Side-chain replacements in an antibody Fv modelled against an Xre family regulator

The target was an Xre family transcriptional regulator from Zhongshania sp., possibly a single domain of it. The site was a largely helical surface with adjoining loops. All structures and binding effects were computed, not measured.

Target sequence: MSTPNDSVFKLRLQQTRKLRELSQDELANKAELPSTTISHFESGKRKPSFDNLRKLADALEVSIDYLMGRTNKLSGNQSTEAEIFRDYENLTDDDRELARDFMARLAKRKKDK

Starting Fv: VH: DVQLQESGPSLVKPSQTLSLTCSVTGDSITNGMWSWIRKFPGNRLEYMGYVFDEDNKKYNPSLKSRISITRDTSKNQYYLDLNSVTTEDTATYYCANLDQSYWGQGTLVTVSA VL: DIVLTQSPATLSVTPGNSVSLSCRASQSVDDDLHWYQQKSHESPRLLIKFADERESGIPSRFSGSGSGTDFTLSINSVETEDFGMYFCQQDNRLPFTFGGGTKLEIK

A model of the two together, with the target as the first chain:
């Protein structure tokens, strides 16, 4: 079972779409998703993939963390974890490996204390 | 259990400002479209507007110059101020969050000399 | 503003019979059309959201259909507790609007 609450995602998707004054079709077009897909996400008939979440967050000008209920900040101020995750996804494969190794070493330092 | 409760005067004189408070318990107002809706004699409902946060508010254009909706997150309350009322503003006023189907009991406000 | 036109204005029915209430929008609202029941001295009660999704706790005799501009609320085998006002409401575009209502009364 997913850790994020599905009811929070549905609620925030609806709310932010209305705040941005977009119809379901307009959001779908802006997010480059099929038009029926927004209705299915808002009703809970489908769960979004991570790629869908990214497209929705970009189109709505909010963070993925906001849509998932991990923060109450609507826009502009994203959690540090979300920023790190986006930076990680934008790395090359080699740089991702370096980032993972660095984080693992920092985690071991905490244990040794 | 979420509860919304309207409070304020039941009688207001023409040209005065109608001021109402919605007290919310069981949920936080730090997120959501917290709205005021009124029902006129004759069963006509009018959406007056919402506050989401200090930067995200929208009012019905028919009321734009007279209406202000504000919030106080430390008290978990939000407010309606309607300026320059006339007898045509006599209605039952509801605080509501339509997305979560929260409604207050409603309070009848009569505008009369 | 999006105008929601409900018909009929009044619907008289004998308990046990079925009825349909109509809501027509002046422009498309996709499926952002919701149905409320309101009885005297009560707050509106959500019945159907997004045109066809029954709210939790609402009896299965209530159903909704439609999309775009034409919407229908159906009540199969009306019960005495169902009499009252019914409103459609759109939240596709600001300002959000309500229909003028249909009064369901005993015949």
């Amino acid at each position: 079972m997913s850790t994020p609450n599905d009811s929070v995602f549905k609620l925030r998707l609806q709310q932010t779409r209305k705040l941005r004054e977009l119809s379901q079709d307009e959001l779908a077009n802006k997010a480059e998703l099929p038009s029926t897909t927004i209705s299915h996400f808002e009703s809970g008939k489908r769960k979004p993939s991570f790629d869908n979440l990214r497209k929705l967050a970009d189109a709505l000008e909010v963070s993925i963390d906001y849509l998932m209920g991990r923060t109450n900040k609507l826009s502009g101020n994203q959690s540090t974890e979300a920023e790190i995750f986006r930076d990680y996804e934008n790395l090359t494969d080699d740089d991702r490996e370096l980032a993972r190794d660095f984080m693992a070493r920092l985690a071991k330092r905490k244990k040794d204390k | 259990d979420v509860q919304l409760q309207e409070s304020g005067p039941s009688l207001v004189k023409p040209s005065q400002t109608l001021s109402l408070t919605c007290s919310v318990t069981g949920d936080s107002i730090t997120n959501g479209m917290w709205s005021w809706i009124r029902k006129f004699p004759g069963n006509r409902l009018e959406y007056m507007g919402y506050v989401f946060d200090e930067d995200n508010k929208k009012y019905n254009p028919s009321l734009k110059s007279r209406i202000s909706i504000t919030r106080d997150t430390s008290k978990n309350q939000y407010y309606l101020d309607l300026n320059s009322v006339t007898t045509e503003d006599t209605a039952t006023y509801y605080c509501a969050n339509l997305d979560q189907s929260y409604w207050g009991q409603g309070t009848l406000v009569t505008v009369s000399a | 503003d999006i105008v929601l036109t409900q018909s009929p204005a009044t619907l008289s029915v004998t308990p046990g019979n079925s009825v349909s209430l109509s809501c027509r929008a002046s422009q498309s609202v996709d499926d952002d059309l919701h149905w409320y029941q309101q009885k005297s001295h009560e707050s509106p009660r959500l019945l159907i959201k997004f045109a066809d999704e029954r709210e939790s706790g609402i009896p299965s005799r209530f159903s909704g259909s439609g999309s775009g501009t034409d919407f229908t609320l159906s009540i199969n085998s009306v019960e005495t507790e169902d009499f009252g006002m019914y409103f459609c409401q759109q939240d596709n575009r600001l300002p959000f609007t309500f229909g003028g209502g249909t009064k369901l009364e005993i015949k």

Heavy- and light-chain residues carry the prefixes H: and L:, and target residues carry none. Numbering is sequential along each chain. Each mutant was built on the running best, initially the starting Fv, and compared with it.

The first mutant, L:D30N, altered a CDR-L1 aspartate that packed on Q24, hydrogen-bonded to its backbone and lay near the like-charged D25. Predicted binding was essentially unchanged, and the replacement was not kept. The asparagine bonded to D25 instead of Q24, perhaps an even trade.

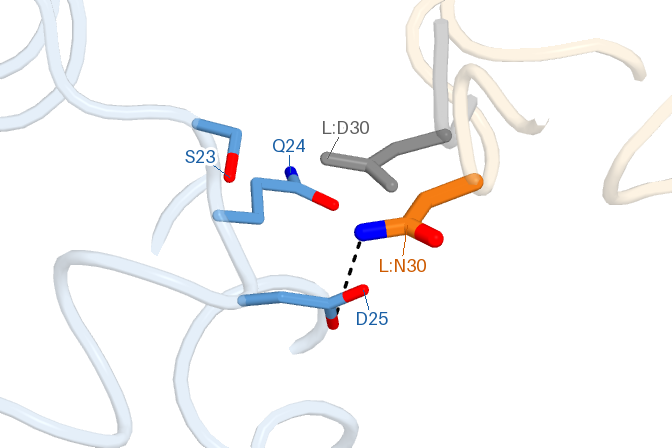
L:D30N beside S23, Q24 and D25, with the old side chain gray, the new one orange and target residues blue. Only one of the repeated predictions is pictured each time, with dashes for its possible hydrogen bonds; the description keeps to bonds found in a majority of the models.

In H:D99W/L:N92E, the CDR-H3 aspartate had packed on Q15 and formed a salt bridge with K18, while the CDR-L3 asparagine had only grazed R17, S23 and Q24. The mutant was predicted to bind more weakly. The tryptophan packed on Q14 and the glutamate paired with R17, but L:D30 lost its backbone bond to Q24. Either the bulk or the relocated charge may have been responsible.

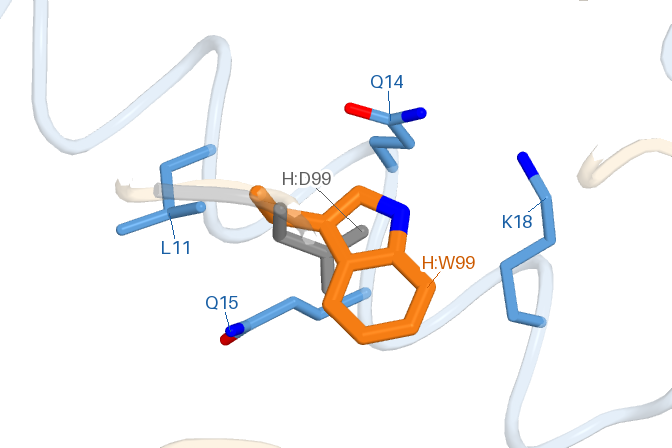
H:D99W with L11, Q14, Q15 and K18.

L:E53Q neutralized a CDR-L2 glutamate that rested on S43. The modelled interaction stayed about the same. The glutamine made no lasting contact, suggesting that the original packing contributed little.

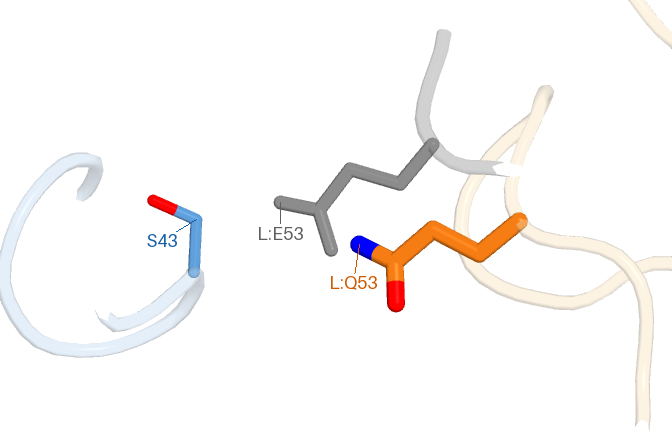
L:E53Q with S43.

H:Y50R/L:D30P replaced a CDR-H2 tyrosine lying against L19 and the aspartate bonded to Q24. Predicted binding was far worse. The complex could not be modelled reliably, so the cause remained unclear, although a charge beside a leucine or a constrained loop could each be costly.

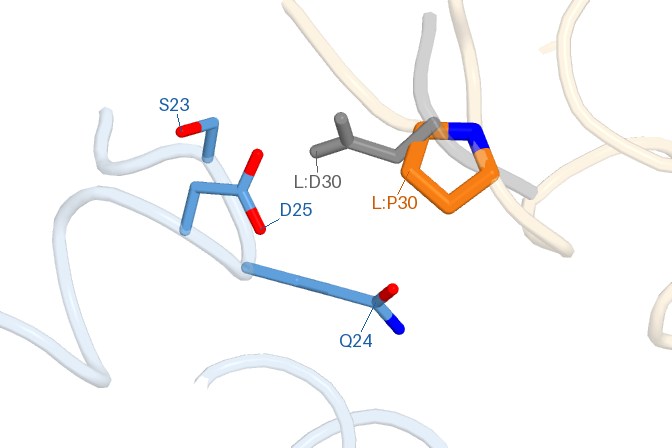
L:D30P with S23, Q24 and D25.

L:D32P removed a CDR-L1 aspartate that formed a salt bridge with R17 but also sat near E42. This mutant was predicted to bind much more tightly and became the running best. The proline packed on Q24, and L:N92 gained hydrogen bonds to R17 and the Q24 backbone. Relief of repulsion from E42, together with these bonds, probably outweighed the lost bridge.

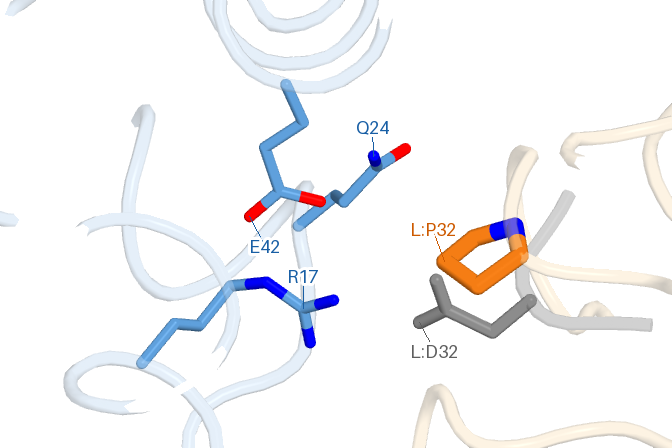
L:D32P with R17, Q24 and E42.

H:D99L/L:E53Q replaced the aspartate contacting Q15 and K18 and the glutamate on S43. The modelled interaction got stronger, and both replacements were carried forward. The leucine packed on Q14, Q15 and K18, the glutamine hydrogen-bonded to S43, and L:D91 added a backbone bond with K18. These polar target residues have hydrocarbon stems that can accommodate a leucine. L:E53Q had made little difference earlier, which hinted at position 99, but the leucine was never tested alone.

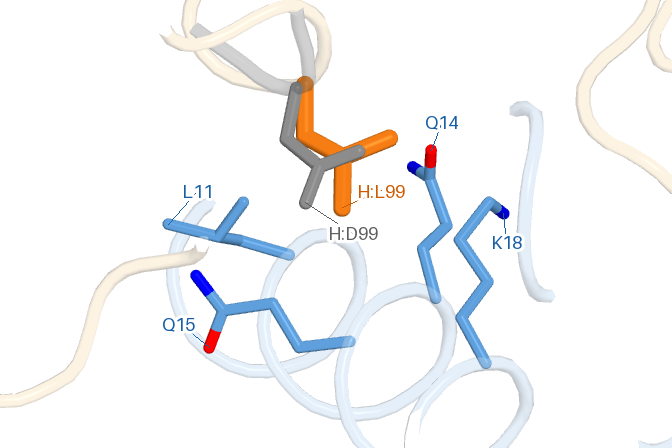
H:D99L with L11, Q14, Q15 and K18.

L:D52N/L:N92D changed an aspartate at the fringe of K45 and the asparagine now engaging R17, S23 and Q24. The pair was expected to hurt binding. L:D92 retained those partners and formed a salt bridge with R17, while L:F50 lost its packing on Q14. The contacts offered no clear explanation, though both mutants with an acid at L:92 had fared worse.

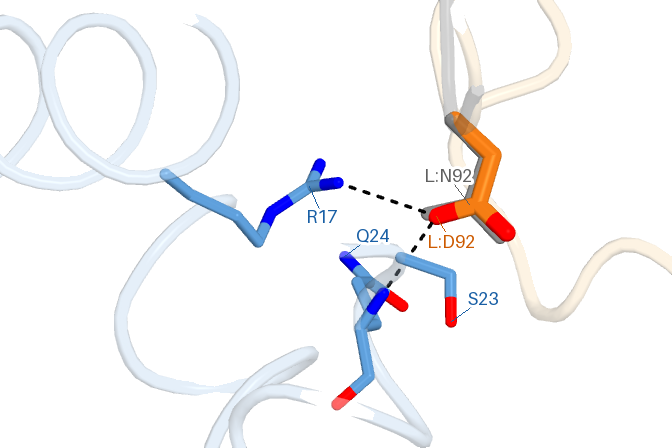
L:N92D with R17, S23 and Q24.

In H:N31H/L:P32S, the original residues had packed on N72 and Q24, respectively. Predicted binding hardly moved, and neither replacement was retained. The histidine reached R12, Y66 and N72, and the serine hydrogen-bonded to R17 and Q24. Unless the two effects cancelled, losing the acid at L:32 had mattered more than gaining a proline.

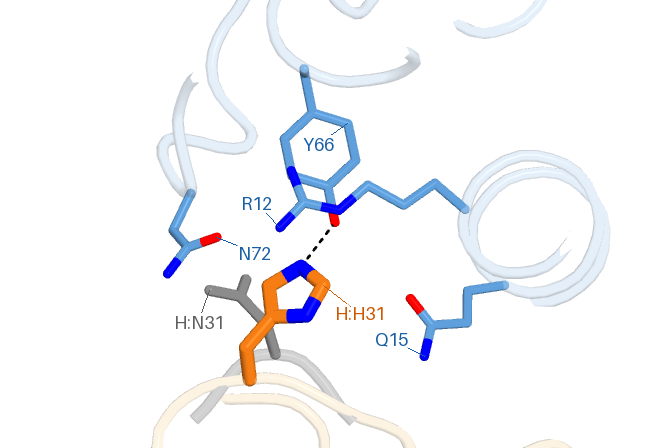
H:N31H with R12, Q15, Y66 and N72.

H:Y50M exchanged the tyrosine on L19 for a flexible hydrophobic residue. The mutant was predicted to bind about as well as the running best. The methionine scarcely reached L19, but H:K58 now packed there and may have compensated.

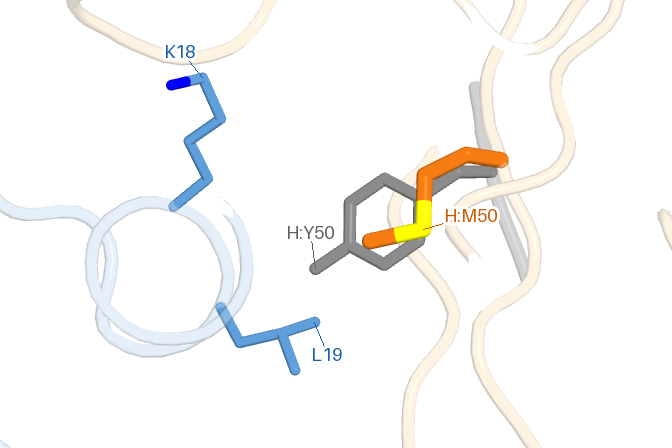
H:Y50M with K18 and L19.

L:D91E/L:R93A altered two charged residues in CDR-L3. The aspartate had held K18 through packing, a salt bridge and a backbone bond, and the arginine had packed on S23 and paired with E26. The modelled interaction became much weaker. The glutamate still paired with K18, although its backbone bond shifted to R17, and the alanine had no stable partner. Loss of the E26 bridge was a plausible cause, but the longer acid could also have fitted poorly.

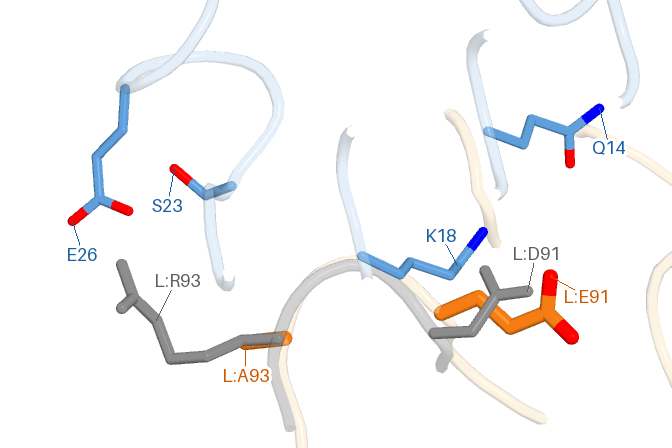
L:D91E and L:R93A with Q14, K18, S23 and E26.

H:F52L/L:D91M replaced the phenylalanine spanning L19 and L74 and the aspartate holding K18. This mutant was predicted to bind far more weakly. No dependable binding geometry emerged. It had given up both an aromatic surface and the countercharge to K18, and either might have mattered.

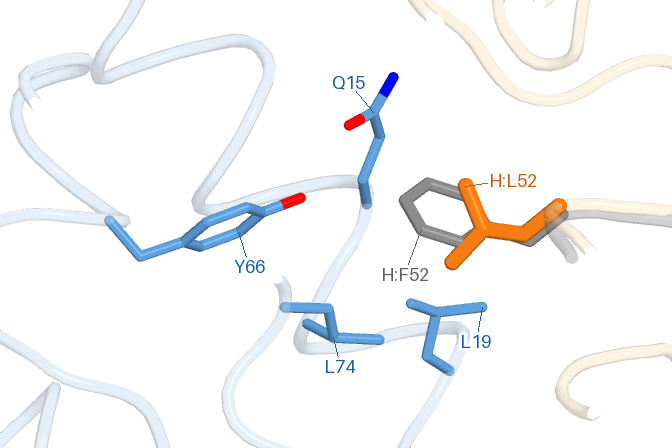
H:F52L laid onto the earlier design's pose, with Q15, L19, Y66 and L74.

H:D53Y enlarged a CDR-H2 residue that had only brushed L74. The replacement was expected to hurt binding greatly. The tyrosine packed on N72, K73 and L74 and bonded to the N72 backbone, while H:Y50 lost contact with L19. The ring may have shifted the loop unfavorably; a more extensive set of contacts was no guide to the outcome.

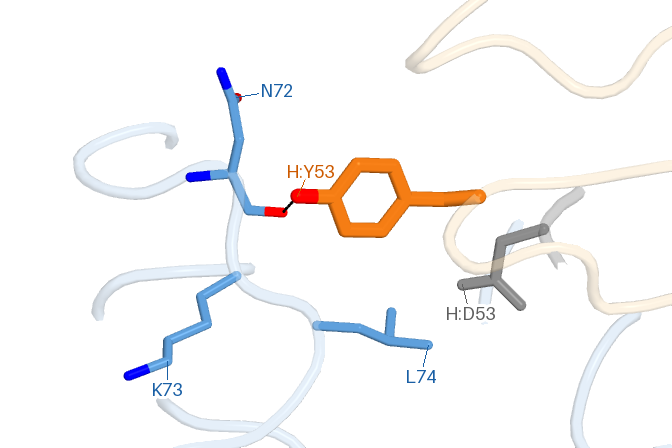
H:D53Y with N72, K73 and L74.

L:D30N/L:D31N neutralized adjacent aspartates, the first contacting Q24 and the like-charged D25, the second hydrogen-bonded to Q24 and S39. The mutant was predicted to bind better and became the running best. L:N30 bonded to Q24 and D25, L:N31 bonded to Q24 and the S39 backbone, and L:D52 formed a salt bridge with K45. Amides can donate as well as accept hydrogen bonds, and probably eased repulsion from this acidic patch. Since L:D30N alone had been neutral in the starting Fv, the gain may have depended on L:D31N or on the intervening changes.

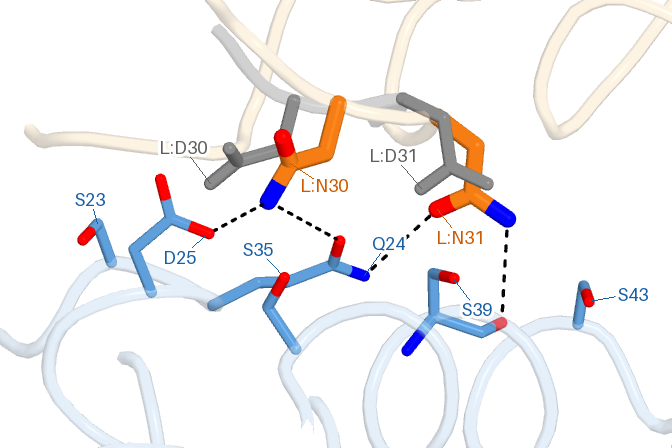
L:D30N and L:D31N with S23, Q24, D25, S35, S39 and S43.

H:Y50V/H:K58L replaced the tyrosine on L19 and a lysine that packed and paired with E21. The modelled interaction got weaker. The valine lost touch with the target, and the leucine packed on L19 and E21 but could not form a salt bridge. The missing charge, the shorter side chain at H:50, or both could account for this.

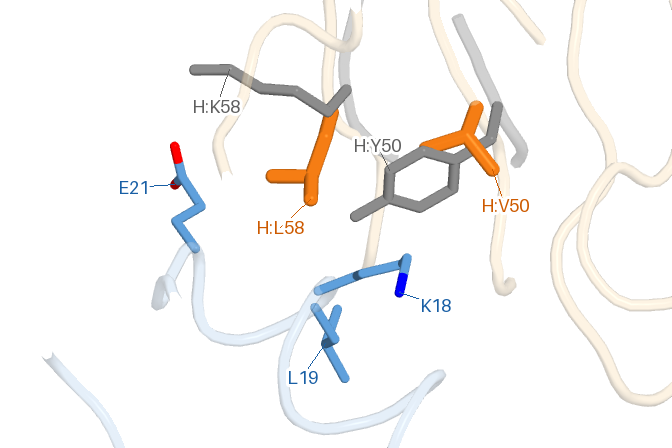
H:K58L and H:Y50V with K18, L19 and E21.

H:F52W enlarged the ring lying on L19 and L74. No appreciable change in binding was predicted, and the phenylalanine stayed. The tryptophan preserved both contacts and reached Q15 while H:M33 lost it, apparently an even exchange.

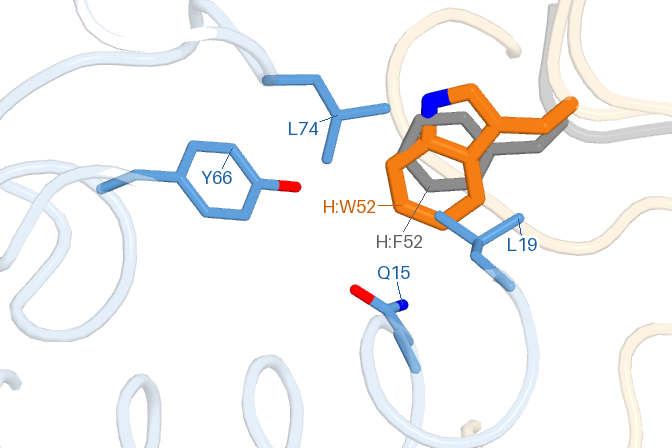
H:F52W with Q15, L19, Y66 and L74.

In H:L99N/L:Q53T, the leucine had packed on L11, Q14, Q15 and K18, and the glutamine had bonded to the S43 backbone. Predicted binding was similar, and the running best stood. The asparagine hydrogen-bonded to K18, and the threonine made no persistent contact. The earlier gain at these positions may therefore have owed more to removing negative charge than to leucine packing.

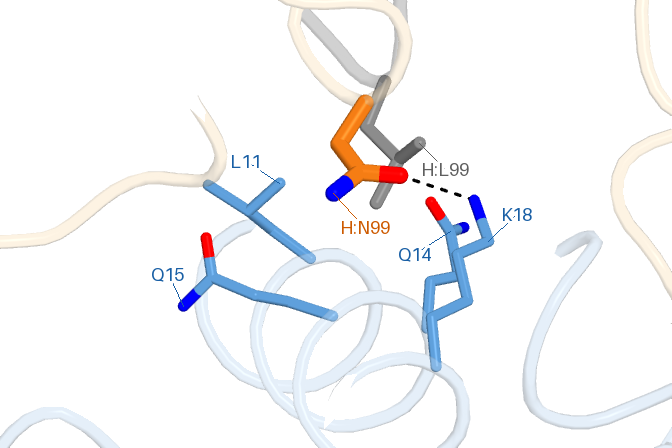
H:L99N with L11, Q14, Q15 and K18.

H:K58Q neutralized the lysine paired with E21. The mutant was predicted to bind far worse. Its placement on the target was too uncertain to interpret, but this lone replacement, together with the earlier leucine mutant, suggested that the charge was important.

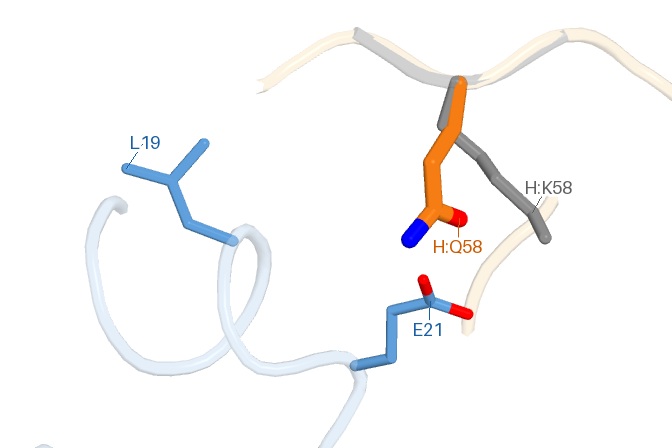
H:K58Q laid onto the earlier design's pose, with L19 and E21.

The best design overall carried H:D99L/L:D30N/L:D31N/L:D32P/L:E53Q, each replacing an acid with an uncharged residue. Its interface was modelled with confidence, and it was predicted to bind much more tightly than the starting Fv.

Final Fv: VH: DVQLQESGPSLVKPSQTLSLTCSVTGDSITNGMWSWIRKFPGNRLEYMGYVFDEDNKKYNPSLKSRISITRDTSKNQYYLDLNSVTTEDTATYYCANLLQSYWGQGTLVTVSA VL: DIVLTQSPATLSVTPGNSVSLSCRASQSVNNPLHWYQQKSHESPRLLIKFADQRESGIPSRFSGSGSGTDFTLSINSVETEDFGMYFCQQDNRLPFTFGGGTKLEIK

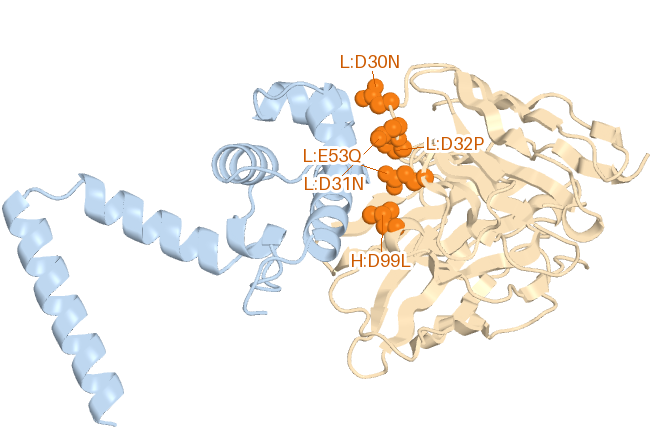
The whole final complex, with the target pale blue, the binder pale orange and side chains that differ from the start as orange spheres.

The predictions favored selective placement of charge. They supported lysine at H:58 opposite E21 and, on evidence from paired replacements, aspartate at L:91 for K18 and arginine at L:93 for E26. Around R17, Q24, D25 and E42 they favored uncharged residues: asparagines at L:30, L:31 and L:92, and proline or possibly serine at L:32. Elsewhere they were compatible with an aromatic ring at H:52 over L19 and L74, tyrosine or methionine at H:50, and a medium-sized neutral residue at H:99. They argued against an acid at L:32, a bulky ring at H:53, neutralizing H:K58 and, less certainly, an acid at L:92.